# Designing a minibinder for the UPF0122 protein GX395_02525

The target is the UPF0122 protein GX395_02525, from Bacillota.

Target sequence: MDDLARRALRYDFYGSLLTEKQRQYYDLYFQQDLSLGEISELQGISRTAVYDLLKRTDEALLQYEEKLGLVQKYLAGQAVFQELKQKLEALKEKTAVATGDHSGLNTEISDLWQQVGELLQKLEDSW

Starting binder: SMPLFAIRFLAAPAARGNEKAFETLELALEVFVGKGAVTSRDAARILRSEGNPRLDELAEKVLEEYEEKDKERAARNQ

Computed backbone of the complex, before any changes:
């Protein structure tokens, strides 16, 4: 999984738990792409202080994820949902072409329906 | 908001008897409502929407514990 994507999700889930100052600095650096030097000038503090604040903020977000695991659960659910979506699309395509003698095709459709059922149960159980 | 989304997604399996989901839900409520990211009223509404007595009881506990803190936070934010 892309570390940048996981960082963005941690901020999405837990950013409201940060102080306003932590969010402001995090937005400047990660969302607005300002350098440590640019933030230092804008906020009137040293580069080291900006770096330390950003580092501690990222550590706080990581600690919330360690405690709650919401990003991991979200990503696991998305992976199952995408696989489910692919199986439903395959079922739709196979049923759209079904006419006449389809004994082999009926077996494929039955297998896909069972796989869909198993994925739905897995999604339910993953929480 | 993602905190509200998280509470909703935990509440459903918790209402179906998933104990791990229920434990995670309790912790998420303590964190998000306790720190003011979600109001106790919004959390309680989601918990009650499942129609489950255990979650109804949890909603009452959340309101009892945090409703005054929510009002104080709202006053400070003007």
């Amino acid at each position: 999984m892309d570390d940048l994507a996981r960082r963005a999700l941690r901020y999405d889930f837990y950013g409201s738990l940060l102080t306003e100052k932590q969010r402001q600095y995090y937005d400047l650096y990660f969302q607005q792409d300002l350098s440590l030097g640019e933030i230092s000038e804008l906020q009137g503090i040293s580069r080291t202080a900006v770096y330390d604040l950003l580092k501690r903020t990222d550590e706080a977000l990581l600690q919330y994820e360690e405690k709650l695991g919401l990003v991991q659960k979200y990503l696991a659910g998305q992976a199952v949902f995408q696989e489910l979506k692919q199986k439903l699309e395959a079922l739709k395509e196979k049923t759209a072409v079904a006419t006449g003698d389809h004994s082999g095709l009926n077996t494929e459709i039955s297998d896909l329906w069972q796989q869909v059922g198993e994925l739905l149960q897995k999604l339910e159980d993953s929480w | 908001s993602m905190p509200l989304f998280a509470i909703r997604f935990l509440a459903a399996p918790a209402a179906r008897g998933n104990e791990k989901a229920f434990e995670t839900l309790e912790l998420a409520l303590e964190v998000f409502v306790g720190k003011g990211a979600v109001t106790s009223r919004d959390a309680a509404r989601i918990l009650r929407s499942e129609g489950n007595p255990r979650l109804d009881e949890l909603a009452e506990k959340v309101l009892e514990e945090y409703e005054e803190k929510d009002k104080e936070r709202a006053a400070r934010n003007q």

All structures and binding outcomes here are computer predictions, not measurements.

## Binder positions 32 and 9

What does F32W, in the binder's second helix, do?

Computed binding goes down. F32 sits among the target's Y14, L17, L68 and L70, a hydrophobic cluster well suited to a phenyl ring. With tryptophan, the binder cannot be placed reliably, perhaps because the larger ring fits this space poorly.

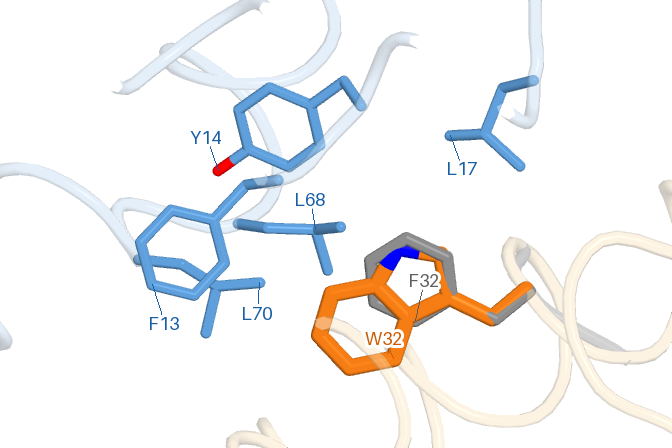
F32W overlaid on the parent pose near target F13, Y14, L17, L68 and L70, with the old side chain gray, the new one orange and target residues blue. Only one of the repeated predictions is pictured each time, with dashes for its possible hydrogen bonds; the text follows the consensus of the predictions, so the two can differ.

What about F9R, in the first helix?

Computed binding goes up sharply, and this mutant becomes the parent sequence. Both side chains lie against the target's W127, and the binder's M2 now also reaches target Y74. Arginine can lay its positive charge against a tryptophan ring while tolerating water, which may explain its advantage.

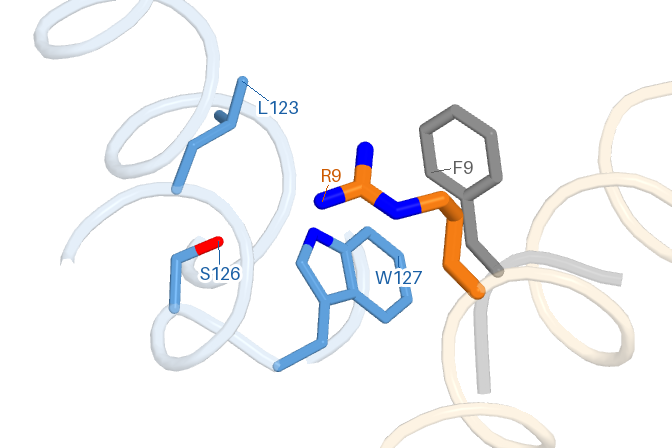
F9R beside target L123, S126 and W127.

How does arginine fare at position 32, as F32R?

Computed binding goes down steeply. The phenyl ring's contacts with target Y14, L17, L68 and L70 give way to an uncertain complex. Burying a charge among such nonpolar side chains is probably costly.

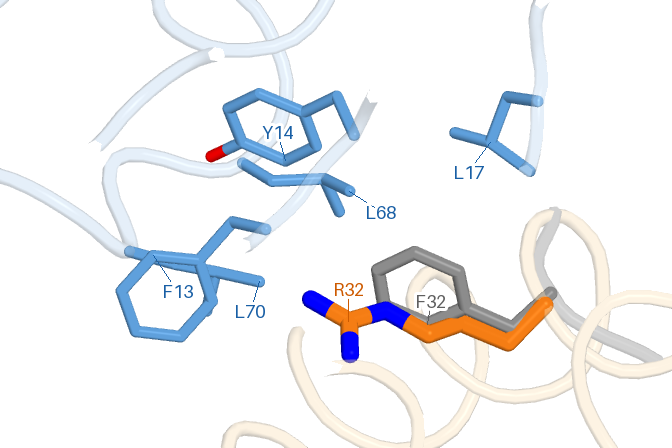
F32R superimposed on the parent pose, with target F13, Y14, L17, L68 and L70.

## The first helix and its surroundings

What happens when F5L, R9L and A21R are combined?

Together they send computed binding down. F5 rests against target F13, Y74 and W127, whereas L5 makes no lasting contact. L9 still meets W127. In the second helix, where A21 only grazes W127, R21 leans on it and hydrogen-bonds to the backbone of target D125 and W127, but also brings a positive charge near target K73. Repulsion or lost aromatic contact could outweigh the new bonds, though the three replacements cannot be judged separately.

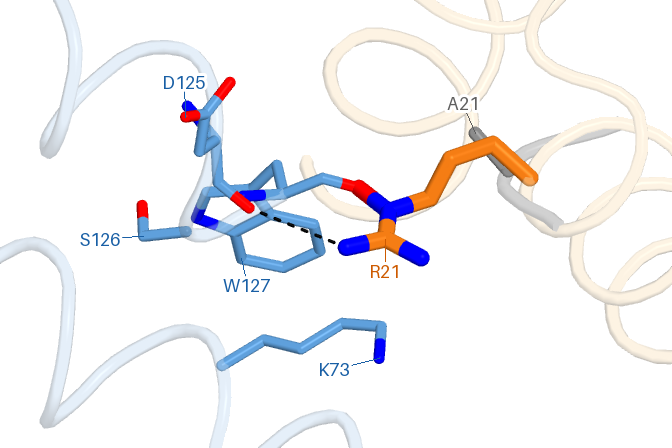
A21R with target K73, D125, S126 and W127.

What is the effect of R9V alone?

There is a large drop in computed binding. R9 lies along target W127, but the valine mutant has no dependable position on the target. A short, branched side chain may lack both the reach and the charge that suit this ring.

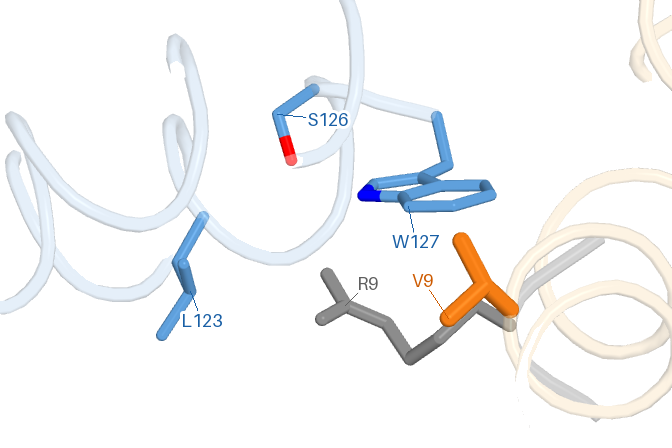
R9V overlaid on the parent pose near target L123, S126 and W127.

And F5M, one turn earlier in the helix?

Computed binding goes far down. F5 contacts the target's aromatic F13, Y74 and W127, and with methionine the arrangement of the complex becomes doubtful. A flexible chain, though hydrophobic, seems a poor substitute for a flat ring here.

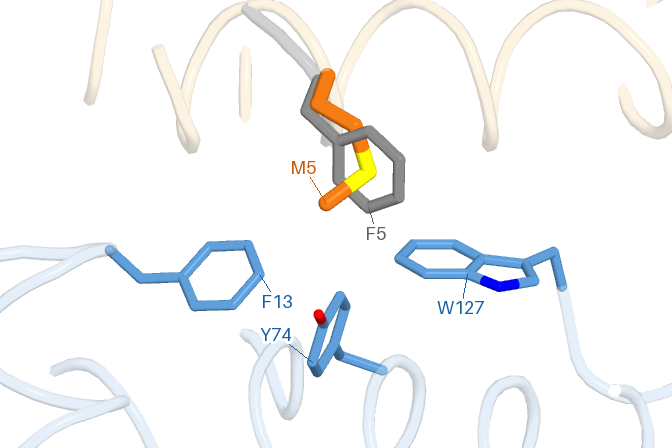
F5M among target F13, Y74 and W127.

What follows from R16Y, farther along the same helix?

This takes computed binding down a long way. R16 hydrogen-bonds to the backbone of target E124, while the tyrosine mutant yields no trustworthy complex. The result alone does not show that the bond matters, since the bulky, rigid ring could itself be the problem.

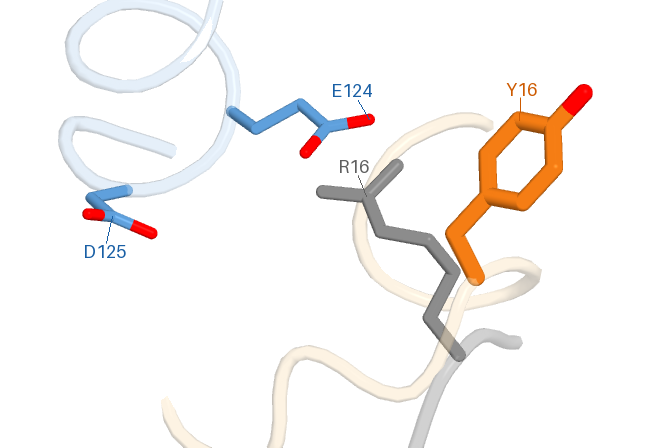
R16Y beside target E124 and D125.

## The second helix and the loop after it

How does the binder respond to A37I, in the loop?

Computed binding goes down heavily. A37 touches target S16, and with isoleucine the binder's placement is unresolved. The larger, branched side chain may crowd the serine or disturb the loop.

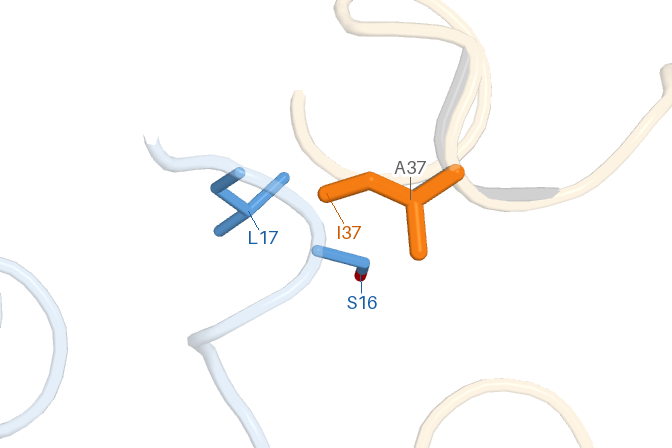
A37I superimposed on the parent pose, with target S16 and L17.

What do L10Q, V31A and F32Y do together?

They bring computed binding down. L10 rests on target W127, whereas Q10 only brushes K73. V31 sits against target L17 and Y64, but A31 just skims L17 and L68. Y32 keeps L17 and L70 and hydrogen-bonds to the backbone of target F13, while giving up Y14 and L68. The binder's M2 also loses Y74. Thinner hydrophobic contact is a plausible cause, although no single replacement can be blamed.

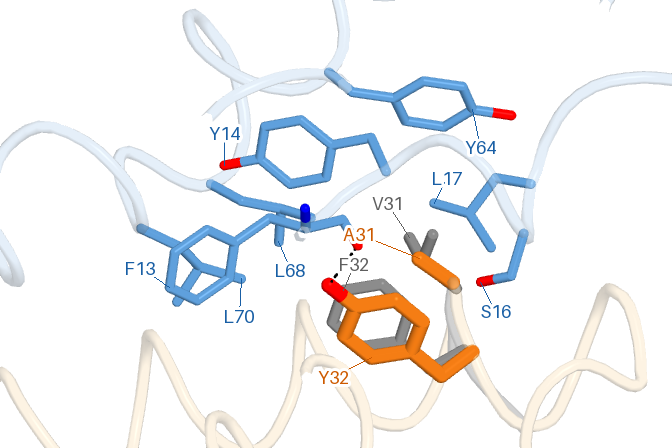
F32Y and V31A with target F13, Y14, S16, L17, Y64, L68 and L70.

What if F32V is the only replacement?

Computed binding goes down. The binder adopts a different pose, with V32 against target W113 instead of Y14, L17, L68 and L70. Valine may be too small to anchor the helix in the original cluster.

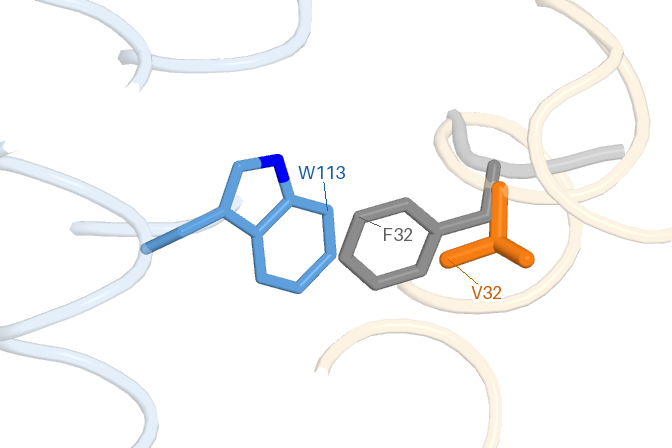
F32V near target W113, with the parent binder overlaid on the new pose.

How does the combination of A6V, L10F and F32L turn out?

The fall in computed binding is large. In the parent sequence, A6 nestles against target F13, L70 and W127, L10 meets W127, and F32 occupies its cluster. The mutant has no reliable placement. All three replacements are hydrophobic, so shape is the likelier issue, but their individual effects are unknown.

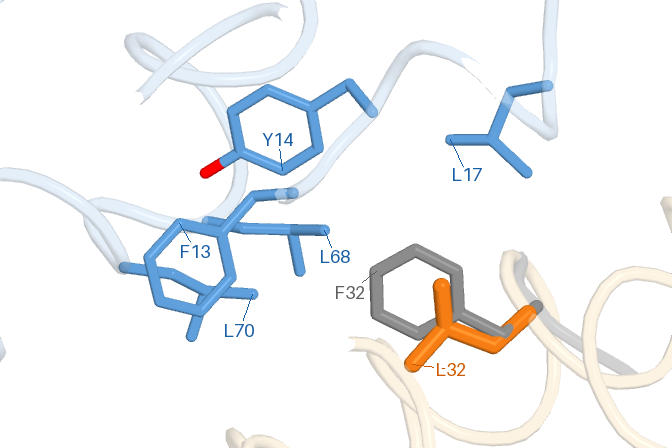
F32L overlaid on the parent pose near target F13, Y14, L17, L68 and L70.

What does methionine do at position 32, as F32M?

Computed binding goes down sharply, and no convincing complex emerges. Methionine is nonpolar and fairly close to phenylalanine in size, which suggests that target Y14, L17, L68 and L70 favor the particular shape of a phenyl ring.

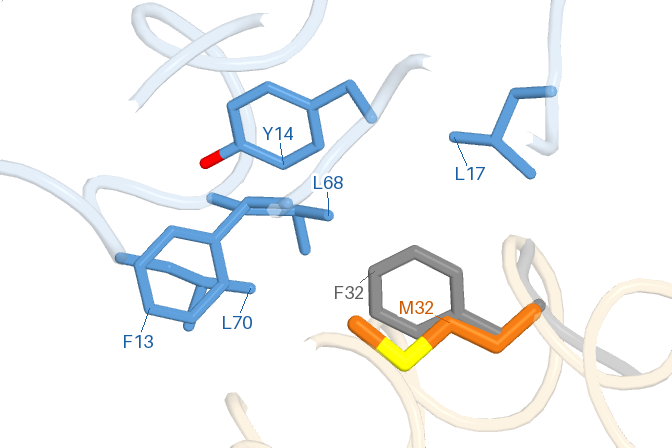
F32M superimposed on the parent pose, with target F13, Y14, L17, L68 and L70.

## The binder's N-terminus and the patch around target L68

What comes of M2Q, P3N and R9I together?

Computed binding goes down by a wide margin. M2 lies against target D12, F13 and Y74, P3 grazes D12, F13 and S16, and R9 meets W127. None of these contacts can be established in the mutant. Isoleucine is branched like the valine tried at position 9, but the more polar N-terminus could also be responsible.

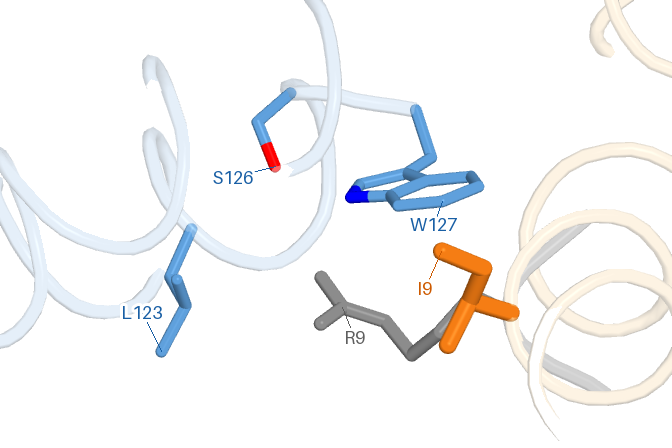
R9I overlaid on the parent pose near target L123, S126 and W127.

What about R16A, L27Q and A28E?

This set drives computed binding far down. R16's bond to the backbone of target E124 disappears, as do L27's contacts with K67 and L68 and A28's light touch on L68. None of the new side chains holds on to the target. The pose shifts, separating binder F5 from Y74, A6 from F13 and R9 from W127. A negative charge beside the target's leucines is one suspect, but it is not tested alone.

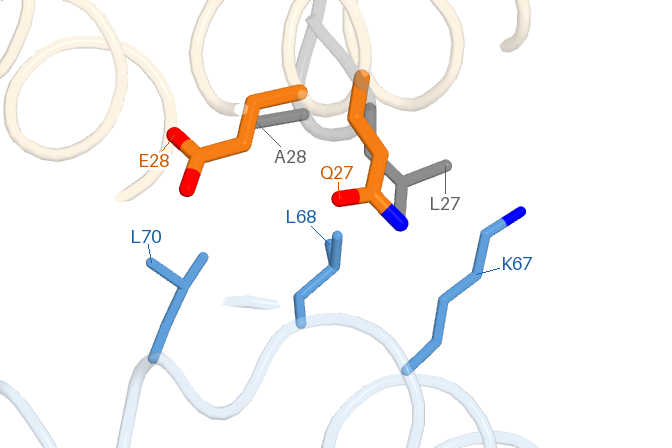
A28E and L27Q with target K67, L68 and L70.

And L27K, A28V and S49E?

Computed binding goes up, and the parent sequence now carries all three along with F9R. Where A28 merely grazes target L68, V28 sits against both L68 and L70. K27 touches K67 and L68 more lightly than leucine does, and position 49, in the third helix, has no persistent contact either way. Binder V31 gains target K67, while F32 trades L68 for F13. Valine filling a hydrophobic gap is a reasonable explanation, though the gain belongs to the set.

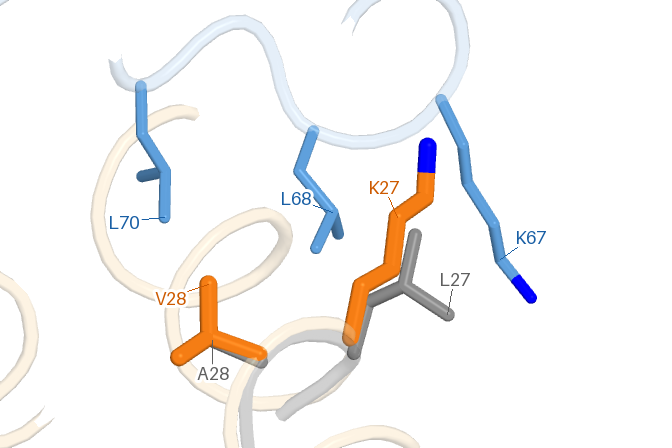
L27K and A28V with target K67, L68 and L70.

## The first helix near the target's C-terminus

What does L10N do to this parent sequence?

Computed binding goes down. N10 hydrogen-bonds to target K73 but gives up leucine's contact with W127. Elsewhere, binder M2 loses Y74, V28 loses L68 and F32 loses F13. The polar bond apparently does not repay the lost nonpolar contact, in line with the mutant containing L10Q.

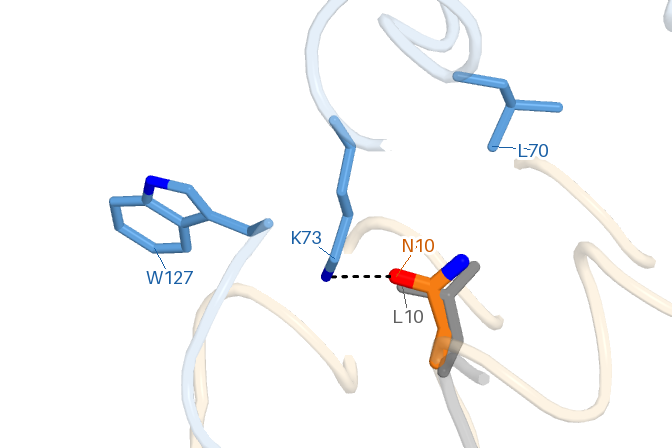
L10N among target L70, K73 and W127.

What happens with R16A on its own?

Computed binding stays about the same, and the replacement is not kept. Alanine loses the hydrogen bond to the backbone of target E124 and forms no stable contact in its place. The bond therefore looks dispensable here, so the earlier drop with R16Y more likely reflects the tyrosine itself.

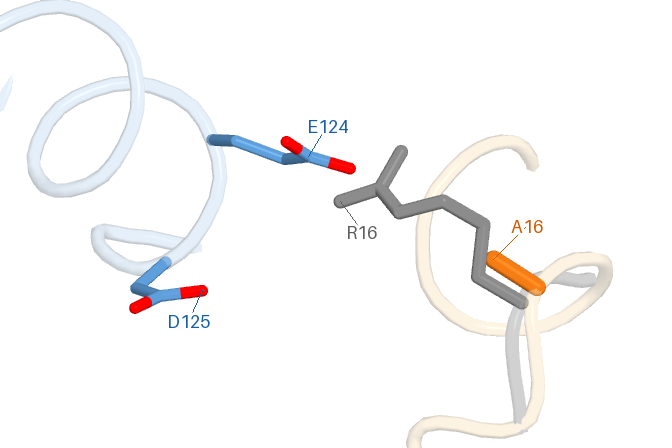
R16A beside target E124 and D125.

How about P13A?

Computed binding is essentially unchanged, so the parent sequence keeps its proline. Both residues touch target W127, although binder F5 loses F13 in the mutant. A small nonpolar side chain seems sufficient here.

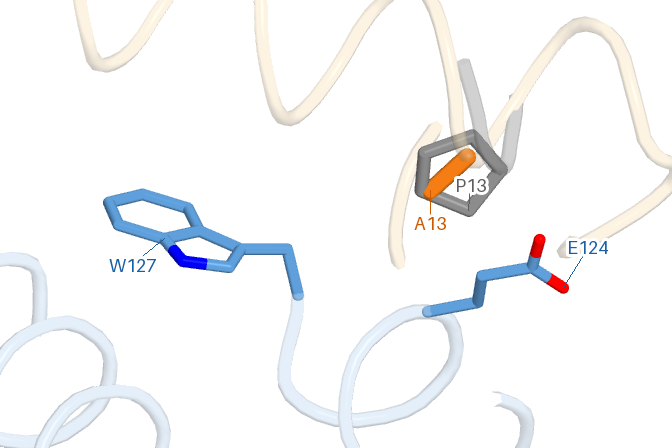
P13A with target E124 and W127.

## What this target wants from a binder

The best design carries F9R, L27K, A28V and S49E. Its computed binding is far above that of the starting binder, and its interface is predicted with confidence.

Final sequence: SMPLFAIRRLAAPAARGNEKAFETLEKVLEVFVGKGAVTSRDAARILREEGNPRLDELAEKVLEEYEEKDKERAARNQ

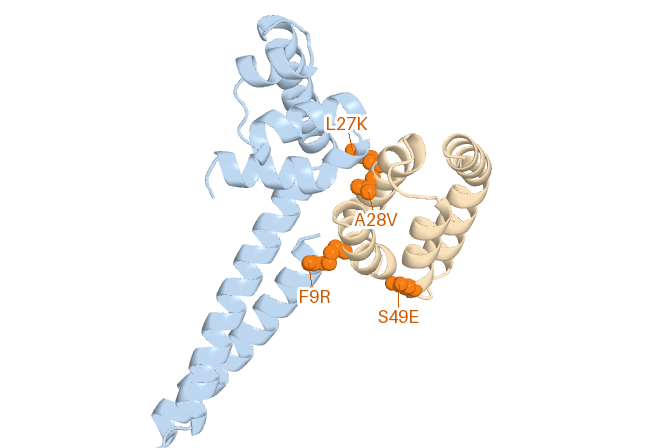
The final complex, with the target pale blue, the binder pale orange and side chains that differ from the start as orange spheres.

The predictions favor a mostly hydrophobic interface carried by two binder helices. On the first, they favor phenylalanine at 5 against target F13, Y74 and W127, with arginine at 9 and leucine at 10 on W127. Position 13 accepts proline or alanine. M2 and A6 also contact target F13, but are replaced only in combinations, so their requirements are less certain.

On the second helix, phenylalanine at 32, against target F13, Y14, L17 and L70, is favored over every alternative tried. Valines at 28 and 31 extend the contact to target L68, with V31 also reaching Y64 and K67, though neither is tested alone. In the following loop, alanine at 37 is preferred beside target S16.

The predictions argue against charge or altered shape at 32, methionine at 5, valine at 9, tyrosine at 16 and isoleucine at 37. They also discourage trading hydrophobic contact for a hydrogen bond, as at position 10: every mutant that adds such a bond here has lower computed binding than its parent sequence.